Engineer: The target is RNA 2',3'-cyclic phosphodiesterase from an Actinomycetes bacterium.

Target sequence: MGGDIARLFVALALPAAVKEELARAIEVLGSRVAGARWVPKENLHLTLAFLGRVEDDRVADVSGAVAAAVEGHVEFTVRLGSLGAFPSAKRARVVWLGLDDPTRGLAGVADSVGEAREKLGFPREARAFTPHLTLARVKTPAPVSLDATVRPIAFPVQRIGLFESRLGRPHAVYNELATFPFRRGS

Starting nanobody, numbered sequentially along the chain: DVQLQESGGGSVQAGGSLTLSCTASGLNFDFRDFGWYRQAPGKERELIATILDDGDTSYKDSVQGRFIITRDNTGDNTKSTVTLQMNRLKPEDTAVYYCNTLSFPNLRLTWGQGTRVTVSS

Predicted starting complex, target first:
């Protein structure tokens, strides 16, 4: 039963309409950045926390800790924001899309998951949370034009998931192992 | 906290080889890309080699075919090693070499302290 290693992260899956809008933006941007590895539509997500390697026999404990961490959180709405690049558009290593989180619902959930992560004994990392959607990784810093239009779709955040990443070519495969609903707004 | 420590620098004659190591501690080695940068005197740091979390690599043209980046993803999550094998070294390779890691979820670069490489003609 134990002995295998899972690569885990906690994330928000995106609605189909959001993924379609991001895919259109990626097509526009994709002709403009040499050497970029664009995220396929099926892999687009908003990461809340990376957990890393976890023995299979610990996955249930991780799932329980995440469930406890999100208890008491209420559904909220976010909106697609602006394109960005890290560390800069001139020397991009990551191309991303920001999110507007006016209720700070994502920030609150990220804090709760981060506390659970520490209690589970995962290595401490910086926990400054800026909500963003990774669109590409660029192996060699390259200039990118960020003038593509992304519609500012608003969408509800009703749950998060625990995901496993399986490395592969041409890209990783993500499997959702568990879901954690928030309370409905009253 | 994430800590990176480079080692293996030193002096070598042109045509020689060196192996640099970067030991990472206090981090999850998964979901991270690693790179080697160098900074020659009076110049900006430049990225010369990258290795992604899936092992895919990229090199700056000036080192392509001479330098090899590898990562050891086995063993304990709390200590892992990224290596730069440098072959057929030239005087223009003289620089301080820095290991770094990119956390793409946090959009953060973390740097080691650097290790000096001197290549004499």
């Amino acid at each position: 039963m134990g002995g295998d290693i899972a690569r885990l992260f906690v994330a928000l899956a995106l609605p189909a309409a959001v993924k379609e809008e991001l895919a259109r933006a990626i097509e526009v941007l994709g002709s403009r950045v040499a050497g970029a590895r664009w995220v396929p539509k099926e892999n687009l997500h908003l990461t809340l926390a990376f957990l890393g390697r976890v023995e299979d026999d610990r996955v249930a404990d991780v799932s329980g800790a995440v469930a406890a961490a999100v208890e008491g959180h209420v559904e909220f709405t976010v909106r697609l924001g602006s394109l960005g690049a890290f560390p800069s558009a001139k020397r991009a290593r990551v191309v991303w899309l920001g999110l507007d989180d006016p209720t700070r619902g994502l920030a609150g959930v990220a804090d709760s998951v981060g506390e659970a992560r520490e209690k589970l004994g995962f290595p401490r990392e910086a926990r400054a949370f800026t909500p963003h959607l990774t669109l590409a990784r660029v192996k060699t810093p390259a200039p990118v034009s960020l003038d593509a239009t992304v519609r500012p779709i608003a969408f509800p955040v009703q749950r998060i998931g625990l995901f496993e990443s399986r490395l592969g070519r041409p890209h990783a495969v993500y499997n959702e192992l568990a879901t954690f609903p928030f309370r409905r707004g009253s | 906290d994430v800590q990176l420590q480079e080692s293996g620098g030193g002096s070598v004659q042109a045509g020689g080889s060196l192996t640099l190591s970067c030991t990472a501690s206090g981090l999850n080695f998964d979901f991270r890309d690693f790179g080697w940068y160098r900074q020659a005197p009076g110049k900006e740091r430049e990225l010369i080699a990258t290795i992604l979390d899936d092992g895919d690599t990229s090199y700056k043209d000036s080192v392509q075919g001479r330098f090899i980046i590898t990562r050891d993803n086995t063993g304990d999550n709390t200590k892992s090693t990224v290596t730069l094998q440098m072959n057929r070294l030239k005087p223009e390779d003289t620089a301080v070499y820095y290991c770094n890691t990119l956390s793409f979820p946090n959009l953060r670069l973390t740097w080691g302290q650097g290790t000096r490489v001197t290549v004499s003609s």

Analyst: All structures and binding changes here are computed predictions, not measurements.

Engineer: What happens with the binder edits D56->N in CDR2 and L102->F in CDR3?

Analyst: Computed binding goes down. F102 keeps the target's F86 and R93 and adds V94, but neutral N56 gives up aspartate's salt bridges to target R37 and K139. The lost charge may be the cost, though neither edit is tested alone.

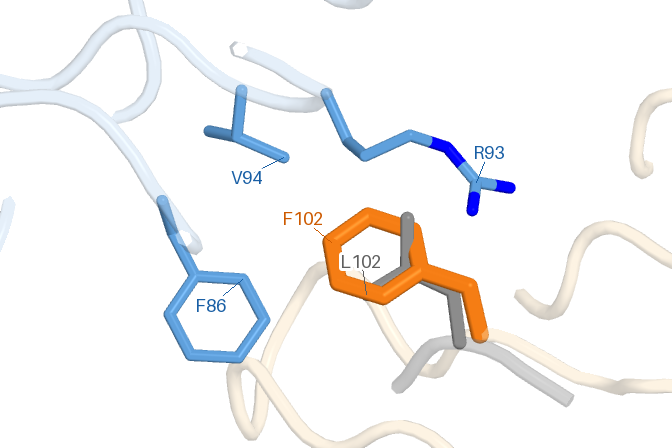
L102->F near target F86, R93 and V94, with the old side chain gray, the new one orange and target residues blue. These views use one predicted model apiece and draw its polar contacts as dashes; a bond that most other predictions lack is treated as absent in the text.

Engineer: And R32->Y in CDR1?

Analyst: Predicted affinity is much lower. Tyrosine trades a salt bridge with target E125 for a hydrogen bond and leans against target F50. Other contacts shift, including the loss of binder L102's contact with target F86, so the cause may extend beyond this position.

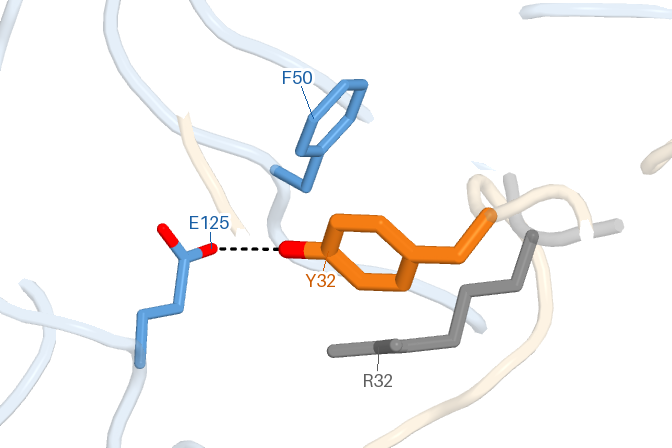
R32->Y beside target F50 and E125.

Engineer: How about L102->N with L107->Y, both in CDR3?

Analyst: That variant scores far below the baseline. N102 lets go of target F86 and R93. Y107 keeps F86 and V94 and hydrogen-bonds to R137, but loses W96 and H132. This largely nonpolar patch of the target seems to suit the leucines better.

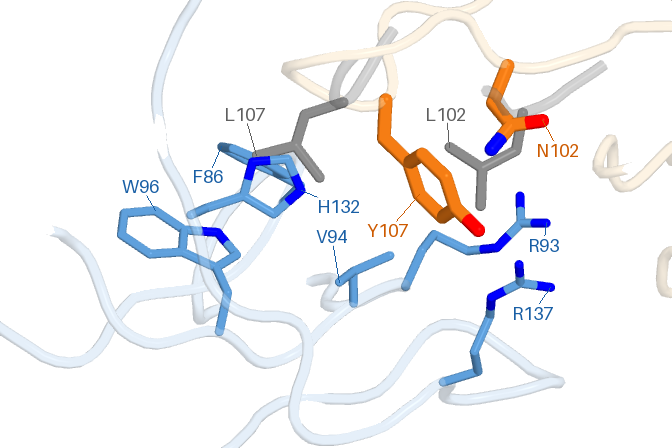
L107->Y and L102->N among target F86, R93, V94, W96, H132 and R137.

Engineer: What about D33->N in CDR1, with D56->L and T57->S in CDR2?

Analyst: Computed binding drops sharply, and the binder has no reliable placement. In the baseline, D33 pairs with target R137 and D56 with R37 and K139, while T57 only grazes K139. Removing those negative charges is a plausible cause.

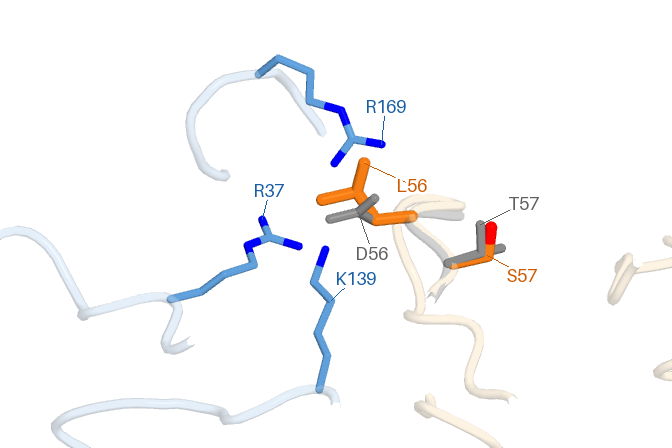
D56->L and T57->S, laid onto the earlier design's pose, near target R37, K139 and R169.

Engineer: What comes of D30->Q in CDR1 and S103->H in CDR3?

Analyst: Predicted affinity is far lower, with no dependable binding geometry. D30 forms salt bridges with target R7 and R53, which glutamine cannot do. S103 has no stable contact to lose, although a bulkier histidine could also interfere.

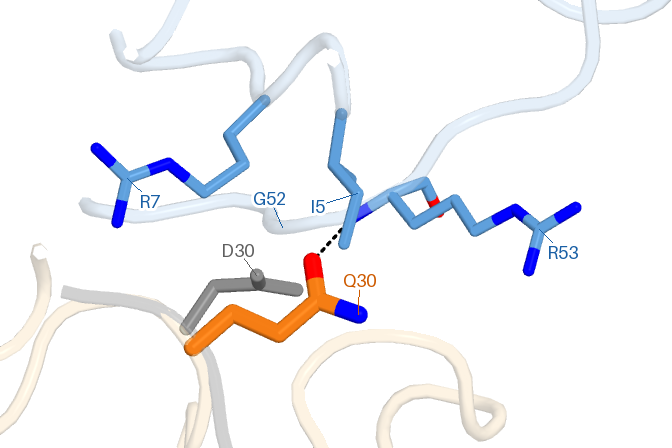
D30->Q near target R7, G52 and R53.

Engineer: Suppose we combine F29->Y and D33->K in CDR1 with L52->D in CDR2?

Analyst: It scores far below the baseline, and its position on the target is uncertain. Lysine puts a positive charge where D33 pairs with target R137, inviting repulsion. Aspartate removes the leucine that rests against target R37 and K139. F29 has no lasting contact.

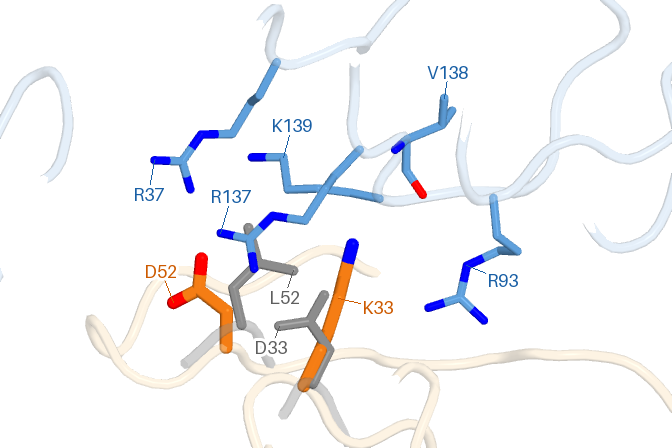
L52->D and D33->K, laid onto the earlier design's pose, near target R37, R93, R137 and K139.

Engineer: And F29->Y by itself?

Analyst: Computed binding is about the same, so the baseline stays. Neither ring holds a contact with the target. That points to the other edits as the likelier trouble in the previous variant.

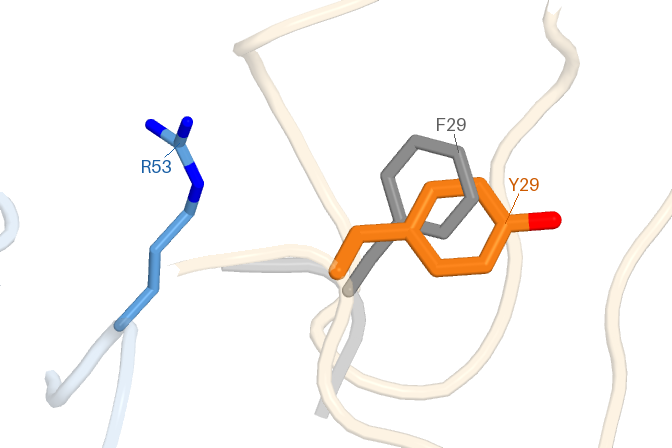
F29->Y with target R53 nearby.

Engineer: What does L27->Y do in CDR1?

Analyst: Predicted affinity is much lower. Leucine brushes target P123 and E125, and tyrosine brushes only P123. Such faint contacts don't explain so large a drop.

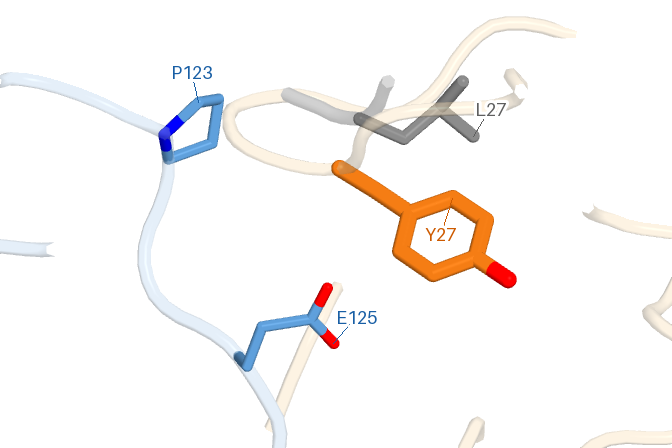
L27->Y near target P123 and E125.

Engineer: How do D54->H and D56->F fare in CDR2?

Analyst: Computed binding goes down steeply, and no trustworthy pose emerges. The baseline's D54 pairs with target R37 and R169, and D56 with R37 and K139. Rings probably cannot replace carboxylates against so much positive charge.

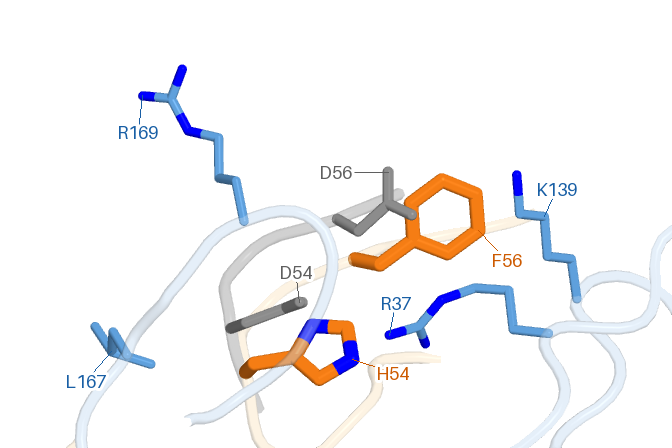
D54->H and D56->F near target R37, K139, L167 and R169.

Engineer: What about L27->Q?

Analyst: It scores level with the baseline and is not kept. Glutamine settles against target P123, which leucine only skims. The position apparently accepts a flexible polar side chain more readily than tyrosine.

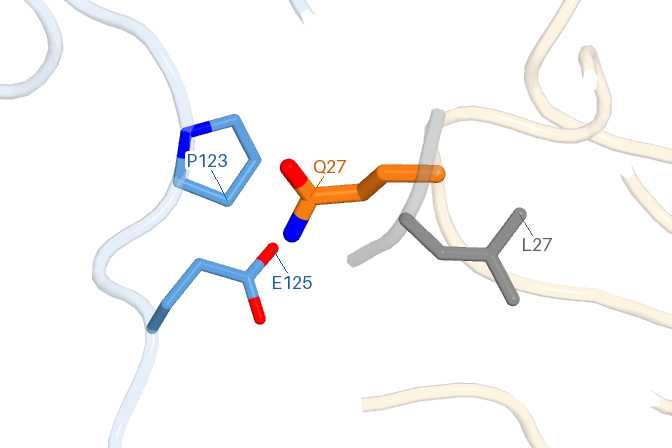
L27->Q near target P123 and E125.

Engineer: And L27->F, D30->E and R32->I together in CDR1?

Analyst: Predicted affinity is far lower, and the complex cannot be placed with confidence. Isoleucine cannot keep R32's salt bridge to target E125, glutamate lengthens the acid facing target R7 and R53, and position 27 again carries a ring. Any of these could contribute.

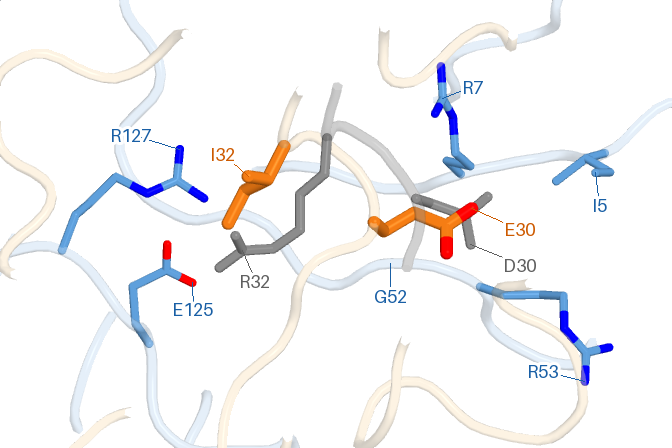
D30->E and R32->I near target R7, G52, R53, E125 and R127.

Engineer: What happens with P105->L in CDR3?

Analyst: Computed binding goes up, and this becomes the baseline. Proline touches target F50 and makes a backbone hydrogen bond to H132. Leucine loses that bond but keeps F50 and reaches T47 and L48, while binder L102 and F104 pick up target V94. Fuller nonpolar packing probably explains the gain.

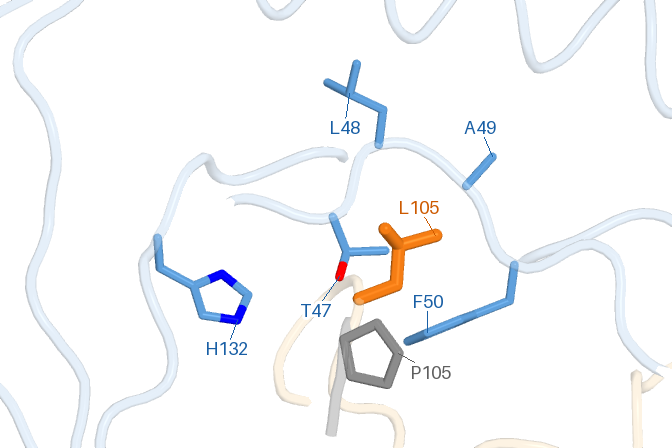
P105->L among target T47, L48, A49, F50 and H132.

Engineer: From there, how about G26->W and F31->Q in CDR1, with D54->E in CDR2?

Analyst: The variant scores below the baseline. W26 lies against target P123 and E125, which the glycine hardly engages, and E54 keeps the salt bridge to R37 and adds R137. But F31 nestles among target R7, L8, F9, F50, G52 and S165, and glutamine retains only F50. That loss may outweigh the additions, and binder R32 also loses its salt bridge.

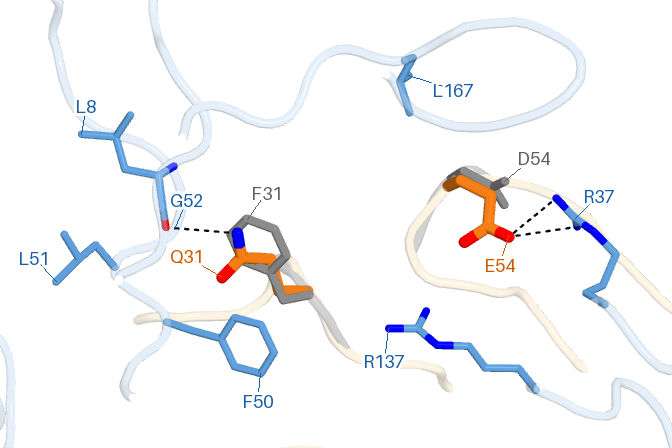
F31->Q and D54->E near target L8, R37, F50, G52 and R137.

Engineer: What about R32->Y together with S58->A in CDR2?

Analyst: Predicted affinity is higher, and both edits carry forward. In place of arginine's salt bridge, Y32 hydrogen-bonds to target E125 and lies against both it and F50. A58 stays against target K139 but gives up serine's hydrogen bond to T140. Since R32->Y alone scores far lower on the starting design, the difference could come from A58, from L105 now sitting by F50, or from both.

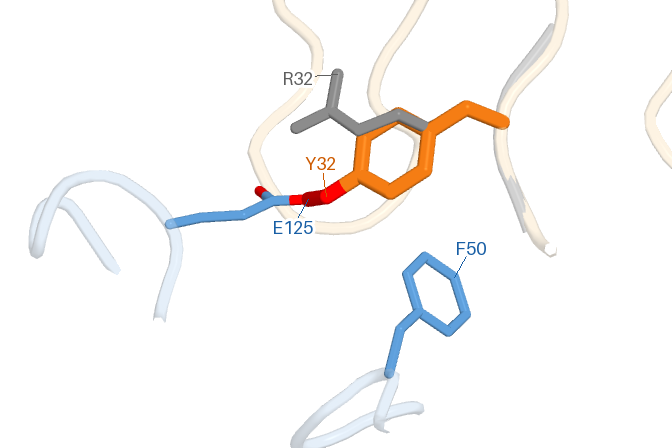
R32->Y beside target F50 and E125.

Engineer: And F34->H in CDR1?

Analyst: Computed binding goes down. Neither residue has a steady target contact, yet binder D30, Y32 and D54 lose their packing against target G52, E125 and L167, respectively. Phenylalanine may support the loops from within the nanobody.

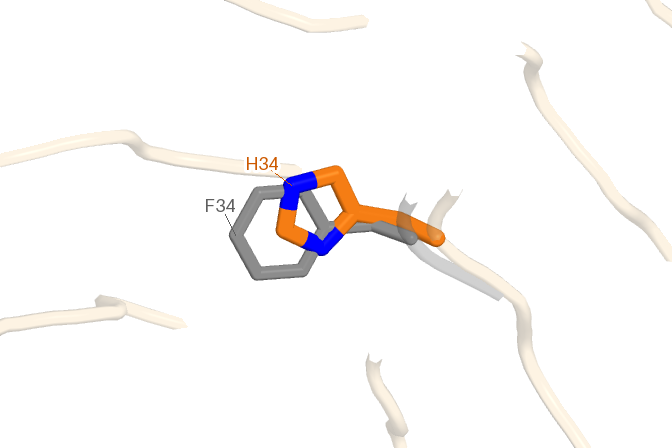
F34->H, with no target residue close enough to draw.

Engineer: How do D33->E, D53->N and L105->Y do, one in each CDR?

Analyst: They score far below the baseline. E33 switches its salt bridge from target R137 to R93. N53 keeps only a hydrogen bond to R137, where aspartate pairs with both R7 and R137. Y105 holds target L48 and finds F129, but leaves T47, F50 and E125. Charge pairing and packing both change, so no single edit can take the blame.

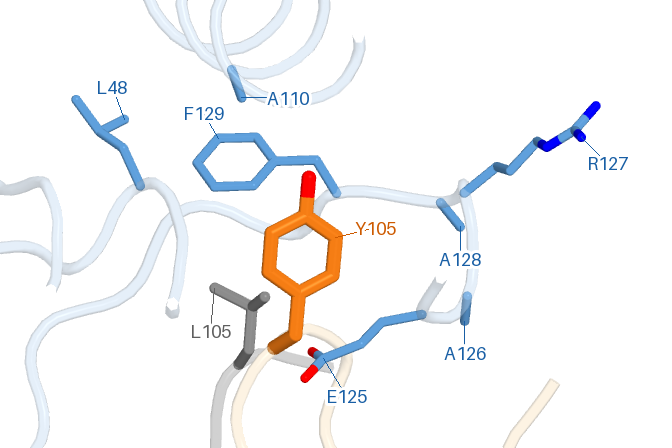
L105->Y near target L48, E125, A128 and F129.

Engineer: What does F104->L do in CDR3?

Analyst: Predicted affinity is essentially unchanged, and the baseline stays. Leucine keeps target V94, R137 and the backbone hydrogen bond to H132, and adds F50. An aromatic ring seems unnecessary here.

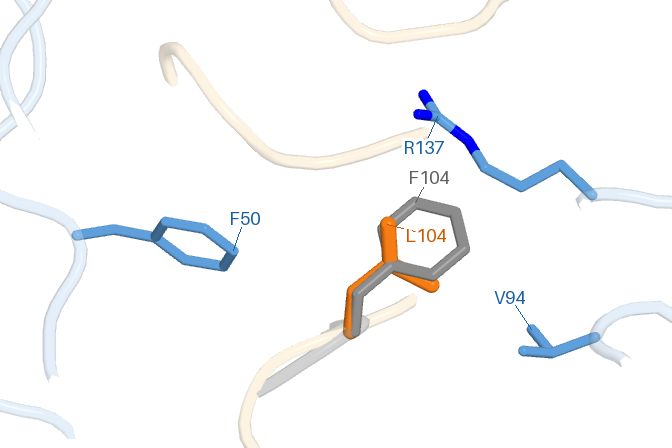
F104->L among target F50, V94 and R137.

Engineer: And F104->L with N100->S and L109->F, all in CDR3?

Analyst: Computed binding goes up, and all three are kept. L104 makes the same contacts as it does alone, and position 100 has no steady target contact before or after. F109 extends leucine's contact with target F86 to P87. That wider nonpolar surface may help, but S100 or the combination could also be responsible.

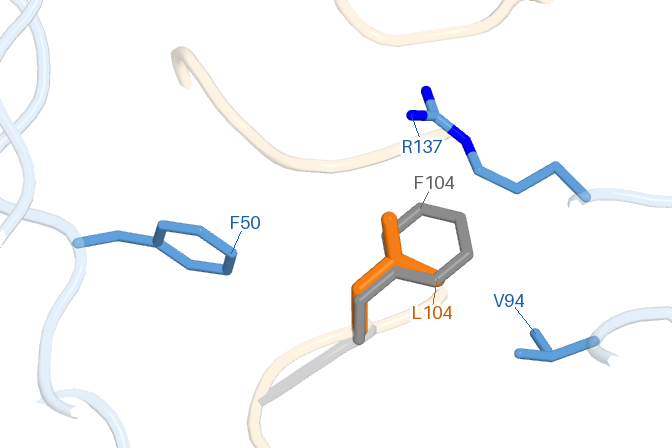
F104->L among target F50, V94 and R137.

Engineer: Which design is best overall?

Analyst: This last one, carrying R32->Y, S58->A, N100->S, F104->L, P105->L and L109->F. Its predicted affinity is far higher than the starting design's, and its interface is modelled with confidence.

Final sequence: DVQLQESGGGSVQAGGSLTLSCTASGLNFDFYDFGWYRQAPGKERELIATILDDGDTAYKDSVQGRFIITRDNTGDNTKSTVTLQMNRLKPEDTAVYYCSTLSLLNLRFTWGQGTRVTVSS

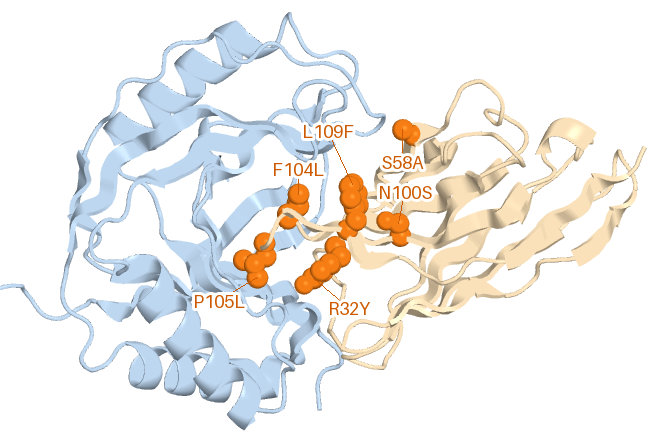
The final complex, with the target pale blue, the binder pale orange and side chains that differ from the start as orange spheres.

Engineer: So what does this target want from a binder?

Analyst: The predictions favor acidic side chains against its basic residues. Binder D30 pairs with target R7 and R53, D33 with R137, D53 with R7 and R137, D54 with R37, and D56 with R37 and K139. Every variant replacing one of these aspartates scores lower, though each also carries other edits.

They also favor nonpolar side chains on the target's strands. Binder F31 sits by target F9 and F50, and L105 covers T47 through F50, the clearest gain from a single edit. Leucines at 102 and 107 and F109 gather around target F86, while position 104 takes leucine or phenylalanine. Y32 suits target F50 and E125 only in some settings, here alongside A58 and L105.

The predictions argue against removing or reversing those negative charges, putting polar residues at 31, 102 or 107, and placing tyrosine at 27 or histidine at 34. Those last two show that a position with little or no target contact can still matter to computed binding.